The target is a protein-serine/threonine phosphatase from Rhabditida, possibly a single domain of the full protein. Its site combines largely hydrophobic strands with the surrounding loops and a short stretch of helix.

Target sequence: MDVFNCMPFAAIIGGKIFCTHGGLSPNLSNWNQIRRIRRPVDPPNPSTAIDLLWSDPERGIQGWKPNTRGVSYVFGADVVGTFCYQMDIDLIARAHQVVQDGYEFFANRKLVTIFSAPHYCGEFDNAAAVMTVDENLLCSFDVLRSTTNPIAISSN

The starting design is a 66-residue minibinder with two strands and two helices: QINLEVFMGDKIFKFSHKGSLSVNLIFFLIELLDKGIEDFENIEKDFEKAAKEFEKEEKEFEKLFQ

Predicted structure:
């Protein structure tokens, strides 16, 4: 918990790839709003900071709905499309959820979920992926697959 | 070069990186910057260190999946 309270909220690669741990916020519609986020020891609920850490994409919905996690929201593909258009972003890259193939696209490839293996050592029967961006902002994925007998290990 | 902006509290850190960049490394770098906040003036050097350390950890993780 303490490490997450001190983590940065987001990054932008080449002005076009928006990176966050969880997802989007209904309170984030321009870059000045993210620049005004104070670094909280324990971010308030609700807040844009909580949403960037805890929100999830969800298929089959429009707009925003409460997240079953008990905090923040889930958001539909329409929200992703609007954000990318308004903020001039080509791709949202995020983590937060385990996905079967190590990575999984959402909203017509405008958002990708990436499972980063170093932090979820062998507790799931799914692949992990490393996403790479070249100097032309072209993305590629390397997929790492577990054996049929995964071993749980401590995270760093 | 790839230009990168990292939002950390009320500060924005701007970097340039030569070559390809791992998105997984972005999350790892963010964790390292948080641990070493007093060293921000050497962030470019810390970025190259983080890339090397991430590659090492990735190889060790791959061994668990072999």
């Amino acid at each position: 918990m303490d490490v997450f309270n001190c983590m940065p909220f987001a990054a932008i690669i080449g002005g076009k790839i928006f990176c966050t741990h969880g997802g989007l916020s209904p309170n984030l519609s321009n870059w000045n709003q993210i620049r005004r986020i104070r670094r909280p020891v324990d971010p308030p609920n609700p807040s844009t900071a909580i949403d960037l850490l805890w929100s999830d994409p969800e298929r089959g919905i429009q707009g925003w709905k409460p997240n079953t996690r008990g905090v923040s929201y889930v958001f539909g593909a329409d929200v992703v499309g609007t954000f990318c258009y308004q903020m001039d972003i080509d791709l949202i890259a995020r983590a937060h959820q385990v996905v079967q193939d190590g990575y999984e696209f959402f909203a017509n490839r405008k958002l990708v979920t990436i499972f980063s293996a170093p932090h979820y050592c062998g507790e799931f029967d799914n692949a992990a992926a490393v996403m790479t961006v070249d100097e032309n902002l072209l993305c590629s994925f390397d997929v790492l697959r577990s054996t049929t007998n995964p071993i749980a290990i401590s995270s760093n | 070069q790839i230009n990168l902006e990292v939002f950390m509290g009320d500060k924005i850190f701007k970097f340039s990186h030569k070559g390809s960049l791992s998105v997984n490394l972005i999350f790892f770098l963010i964790e390292l910057l948080d641990k070493g906040i007093e060293d921000f003036e050497n962030i470019e050097k810390d970025f190259e260190k983080a890339a090397k350390e991430f590659e090492k950890e990735e190889k060790e993780f791959e061994k668990l999946f072999q």

All structures and binding changes described here come from computational prediction, and none is measured in the lab. Edited positions always belong to the binder.

## Trial 1: N24F

N24, in the first helix, hydrogen-bonds to the backbone of target A129 and M131 and rests against V130. Replacing it with phenylalanine is predicted to destabilize the complex, and no reliable pose emerges. The ring cannot form the amide's hydrogen bonds and may be too bulky. The starting design remains the running best.

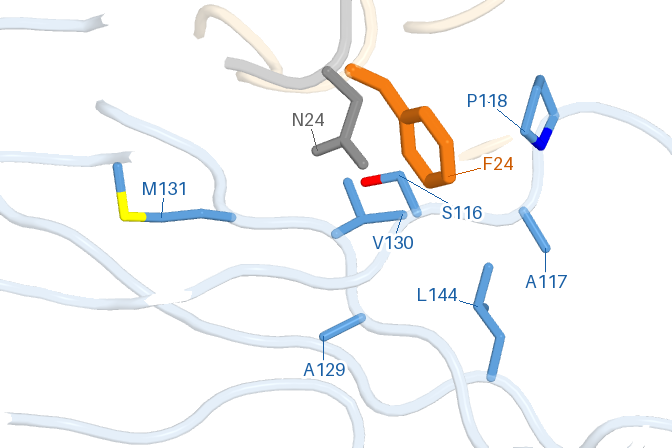
N24F near target A129, V130 and M131, with the old side chain gray, the new one orange and target residues blue. Throughout, dashed lines are the polar contacts of just the one model drawn; the text goes by what most predictions agree on, which may be fewer bonds.

## Trial 2: L21I

Loop residue L21 lies against target I13 and makes a backbone hydrogen bond with V133. Isoleucine is predicted to be neutral and is not kept. Both contacts survive, as suits a similarly sized hydrophobic side chain.

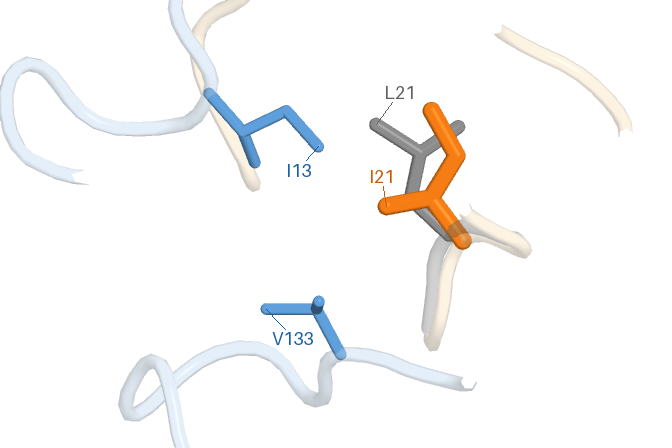
L21I beside target I13 and V133.

## Trial 3: L4K

L4, on the first strand, also touches target I13. With lysine here, predicted affinity decreases, so leucine stays. The variant has no dependable pose, but a charge probably sits poorly against this nonpolar patch.

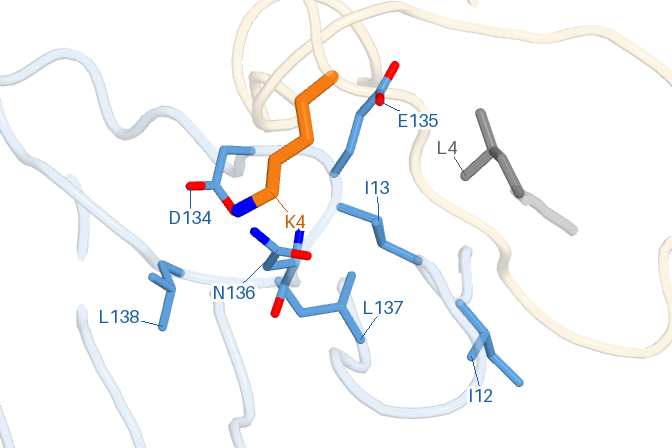
L4K near target I12, I13 and L137, with the variant laid onto the earlier design's pose.

## Trial 4: L21D

Aspartate now replaces the leucine that meets target I13 and V133. This variant is expected to be a weaker binder and is dropped. Its placement is uncertain, though the contrast with isoleucine suggests that a short, charged side chain cannot cover I13 favorably.

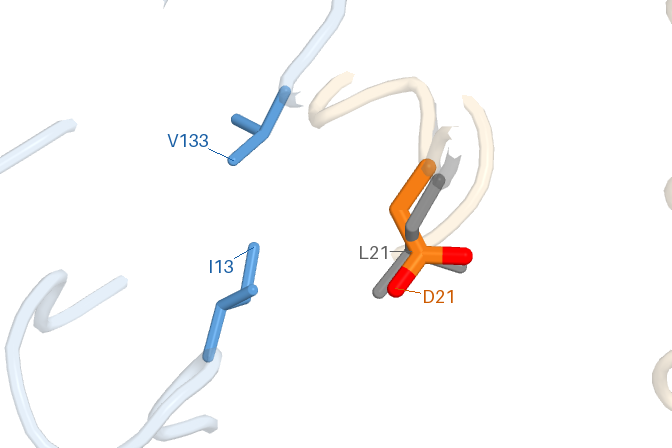
L21D with target I13 and V133.

## Trial 5: F27T

F27, in the first helix, sits against target T20. Threonine is predicted to be deleterious and is discarded. No clear pose results; the smaller side chain plausibly leaves empty the space that the ring fills.

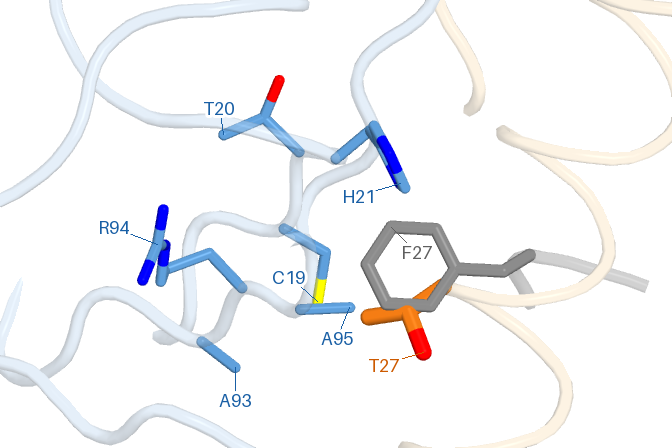
F27T near target T20, A93, R94 and A95.

## Trial 6: G9L

G9, in the turn between the strands, only grazes target F9, I37 and R39. Predicted affinity is lower with leucine, so glycine stays. The complex cannot be modelled with confidence, and the old contacts explain little. The turn may need glycine's backbone freedom.

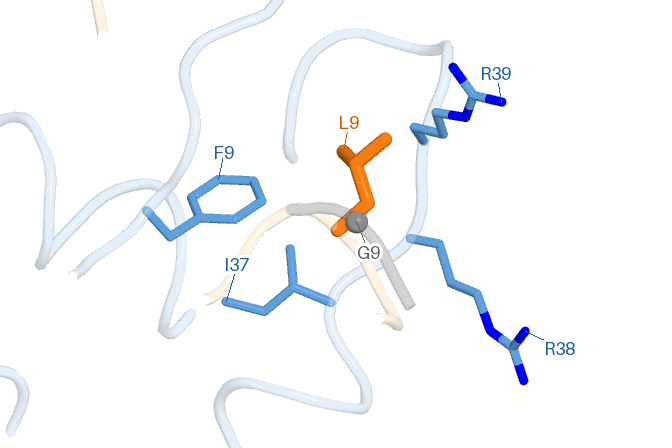
G9L near target F9, I37 and R39.

## Trial 7: E58M

E58, in the second helix, makes only glancing contact with target V130. Methionine is predicted to stabilize the complex, giving a new running best. M58 reaches target P118, whose nonpolar ring likely suits it better than a carboxylate. Elsewhere, binder M8 shifts from target P8 to F9.

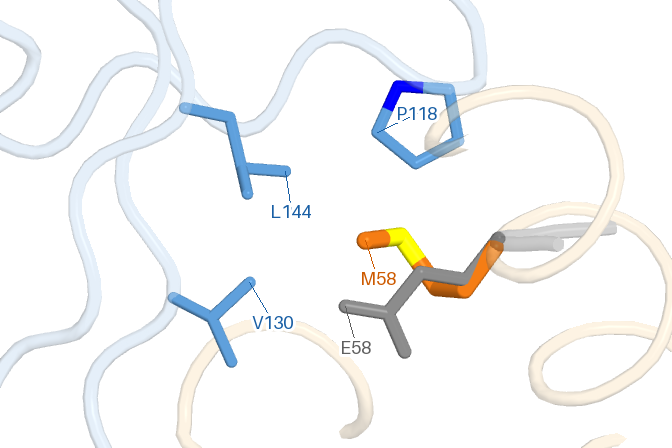
E58M with target P118, V130 and L144.

## Trial 8: D34E

D34, in the first helix, now just brushes target M7. Glutamate leaves predicted affinity about the same and is not adopted. E34 touches target C6 and forms a backbone hydrogen bond with it, apparently to little net effect.

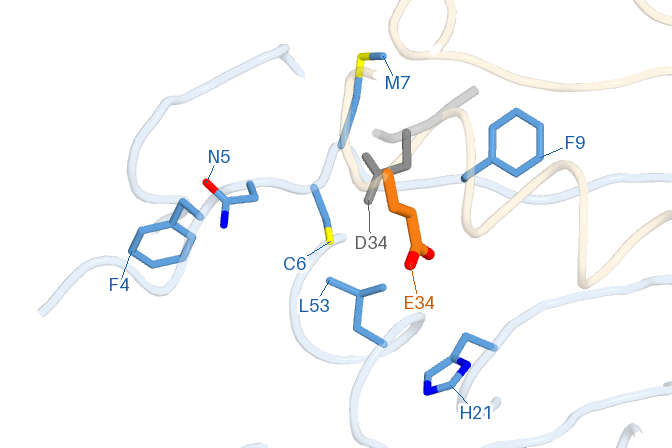
D34E near target C6 and M7.

## Trial 9: S22Y

S22, just before the first helix, lightly touches target V130, M131 and T132. Tyrosine is predicted to be deleterious, so serine remains. Y22 settles against V130, but binder V23 loses target I114, and binder M8 and I30 lose target F9. The large ring may nudge the binder out of position.

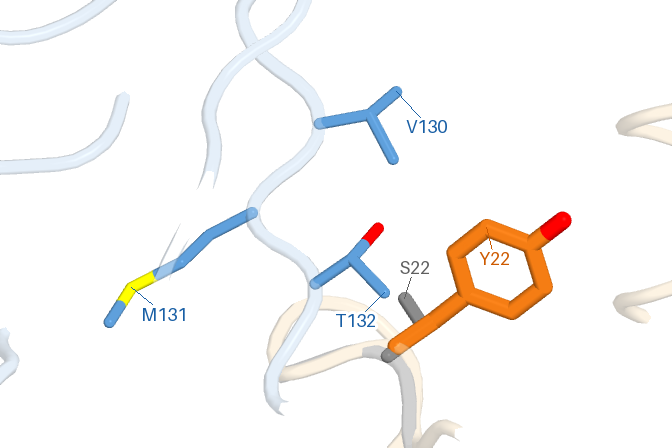
S22Y beside target V130, M131 and T132.

## Trial 10: I30F

I30, in the first helix, rests on target F9. With phenylalanine, predicted affinity increases, and the variant becomes the running best. F30 spreads across target P8, A10, A11, C19 and T20, while binder D10 gains a backbone hydrogen bond with target R35. In this design, the ring seems to fill the space beside the small alanines more fully.

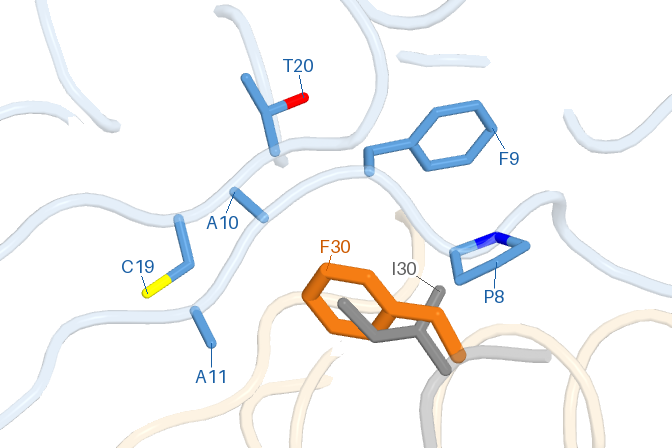
I30F among target P8, F9, A10, A11, C19 and T20.

## Trial 11: S20P

Loop residue S20 skims target T132, V133 and D134. Proline is predicted to be neutral and is not carried forward. It stays just as peripheral, suggesting that this side chain contributes little and that the loop tolerates a rigid residue here.

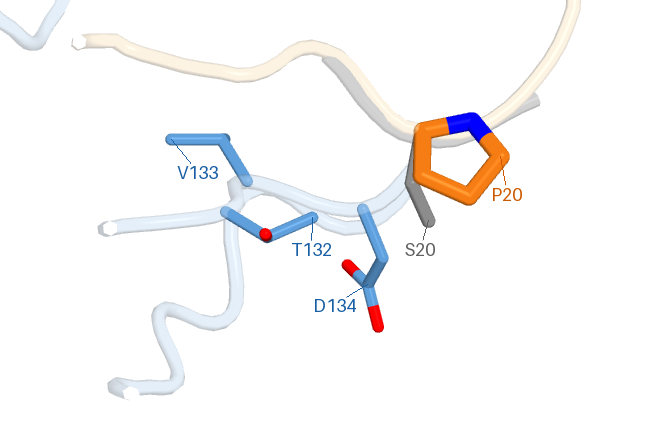
S20P near target T132, V133 and D134.

## Trial 12: E5Q

E5, on the first strand, pairs through its backbone with target I12. Predicted affinity hardly moves with glutamine, so glutamate stays. The backbone hydrogen bond persists, which may explain why the charge matters little.

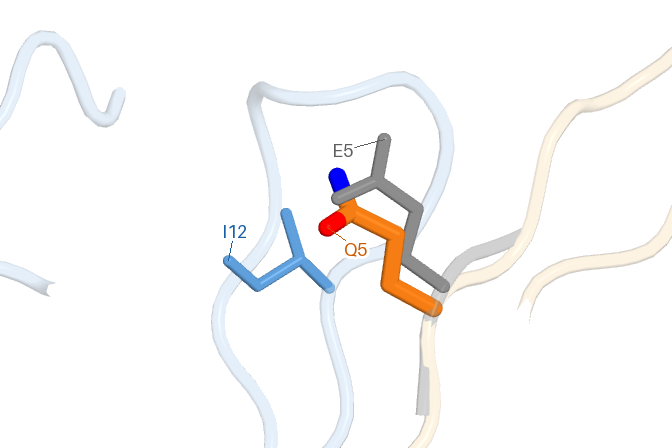
E5Q beside target I12.

## Trial 13: I2K

I2, at the start of that strand, lies against target D134 and E135. The lysine variant is expected to be a weaker binder and is set aside. K2 forms no salt bridge with those acids and instead touches target I13 and V133, a nonpolar setting that probably disfavors its charge.

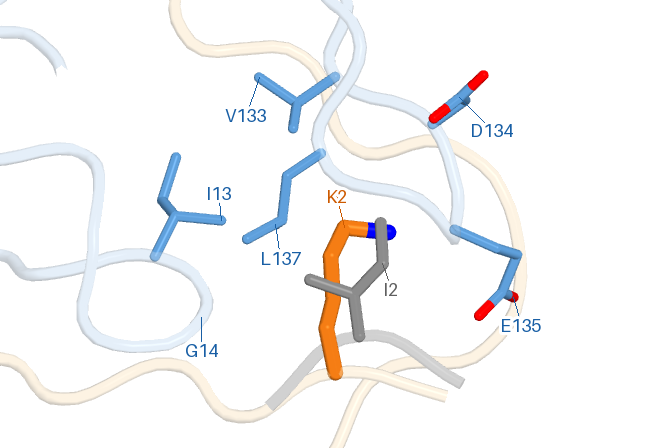
I2K near target I13, V133, D134 and E135.

## Trial 14: G19N, L21F and F65Y

The backbone of G19 hydrogen-bonds to target E135, L21 meets target I13 and V133, and F65, near the C-terminus, touches target P118, L144, R145 and S146. Together, the edits are predicted to destabilize the complex, and the combination is dropped.

N19 has no stable target contact, and binder Q1 also loses its bond to E135. F21 keeps leucine's contacts, while Y65 touches target C121, R145 and S146 and hydrogen-bonds to the backbone of G122. Losing the grip on E135 is a plausible cost, but this trial cannot separate the edits.

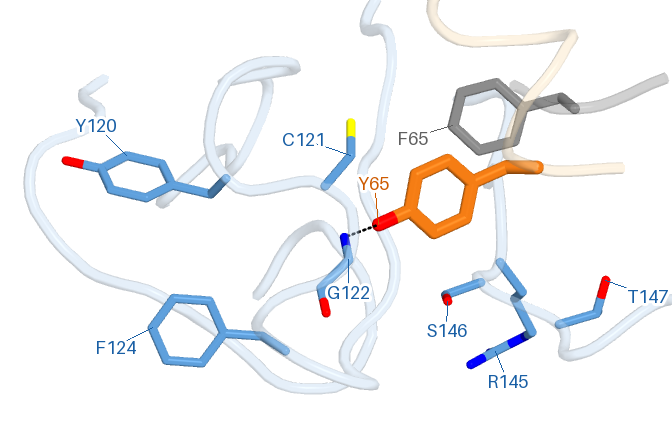
F65Y near target C121, G122, R145 and S146.

## Trial 15: F65Y

Tyrosine alone now replaces the phenylalanine against target P118, L144, R145 and S146. Predicted affinity is higher, and this becomes the running best. Y65 contacts target Y120, R145 and S146; its hydroxyl may suit these partly polar loops. Binder N24 gains a hydrogen bond to the backbone of target A117, binder M58 reaches A117, and binder E57 meets P118. The previous trial's loss therefore likely stems from G19N, L21F or both.

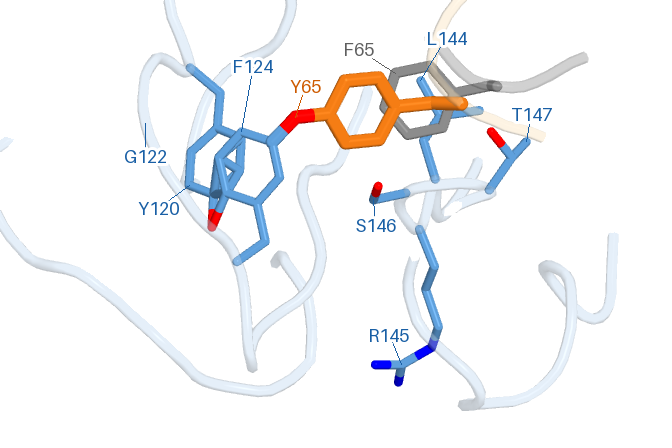
F65Y with target Y120, L144, R145 and S146.

## Trial 16: M8K, D10N and F13Q

M8, ending the first strand, touches target P8, and D10, in the turn, makes a backbone hydrogen bond with target R35. F13, on the second strand, has no lasting target contact. The combination is predicted to be beneficial and takes over as the running best.

K8 lies along target F9, N10 touches R35 and hydrogen-bonds to target R39, and Q13 still makes no steady contact. Binder G9 gains a backbone bond with target P8, and binder I26 meets target I13 and C19. The turn may be better seated, though no single edit can be credited.

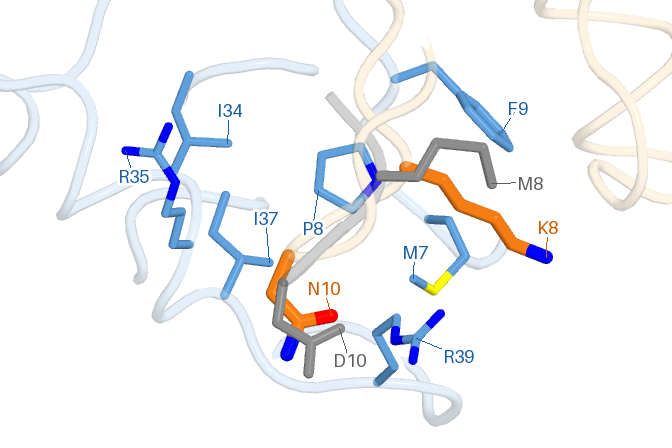
M8K and D10N near target P8, F9, R35 and R39.

## Trial 17: F54V

F54, in the second helix, rests on target P118. Predicted affinity is far lower with valine, so phenylalanine stays. V54 makes no steady target contact, binder E57 loses P118, and binder N24 loses its bond to target A117. The ring probably both covers the proline and supports neighboring contacts.

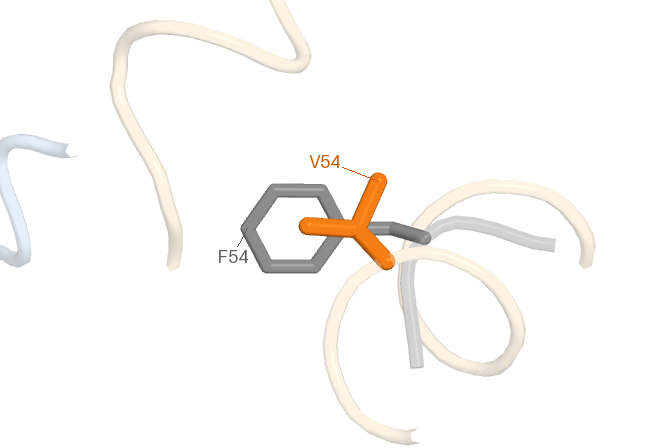
F54V with the old binder laid onto the new pose and no target residue close enough to be drawn.

## Trial 18: F30I

F30 now touches target F9, A10 and A11. Returning to isoleucine is predicted to be neutral, and the running best is unchanged. I30 retains F9 and A10, while binder F7 picks up target A11 and F18. That may compensate for the missing ring, whose earlier advantage seems to depend on the surrounding design.

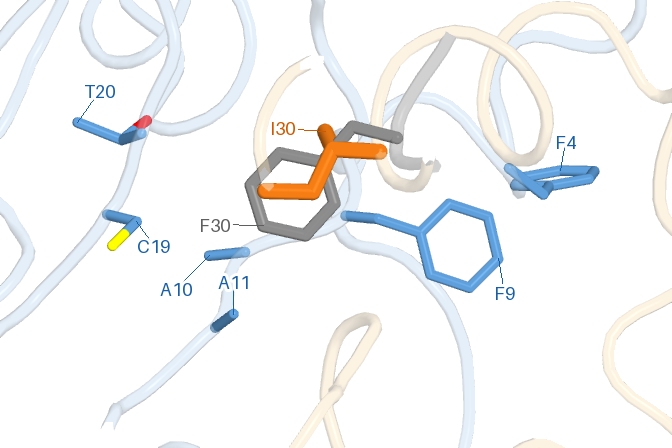
F30I near target F9, A10 and A11.

## The resulting design

The best design comes from trial 16 and carries M8K, D10N, F13Q, I30F, E58M and F65Y. Its modelled interface is confident, and it is expected to be a far stronger binder than the start.

Final sequence: QINLEVFKGNKIQKFSHKGSLSVNLIFFLFELLDKGIEDFENIEKDFEKAAKEFEKEMKEFEKLYQ

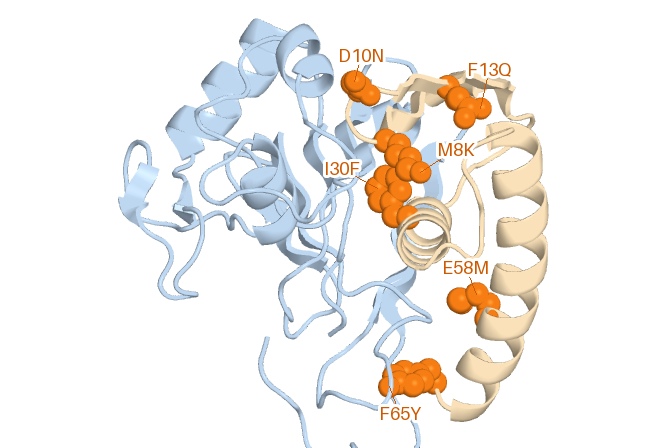
The whole final complex, with the target pale blue, the binder pale orange and side chains that differ from the start as orange spheres.

## What this target wants

The predictions favor a binder strand that pairs with the target backbone at A10, I12 and G14, with nonpolar side chains at binder positions 2 and 4. Leucine or isoleucine at binder position 21 covers target I13. In the first helix, they favor N24 for bonding to the target backbone, a ring at 27, and phenylalanine or isoleucine at 30.

Around target P118, the favored binder residues are a large aromatic at 54 and methionine at 58, with tyrosine at 65 against target R145 and S146. K8, N10 and Q13 are supported only as a set. Binder positions 5, 20 and 34 tolerate the substitutions tried.

The predictions argue against lysine at binder positions 2 and 4, aspartate at 21, bulky replacements at 9, 22 and 24, and pairing G19N with L21F. They also disfavor shrinking F27 and, most strongly, F54.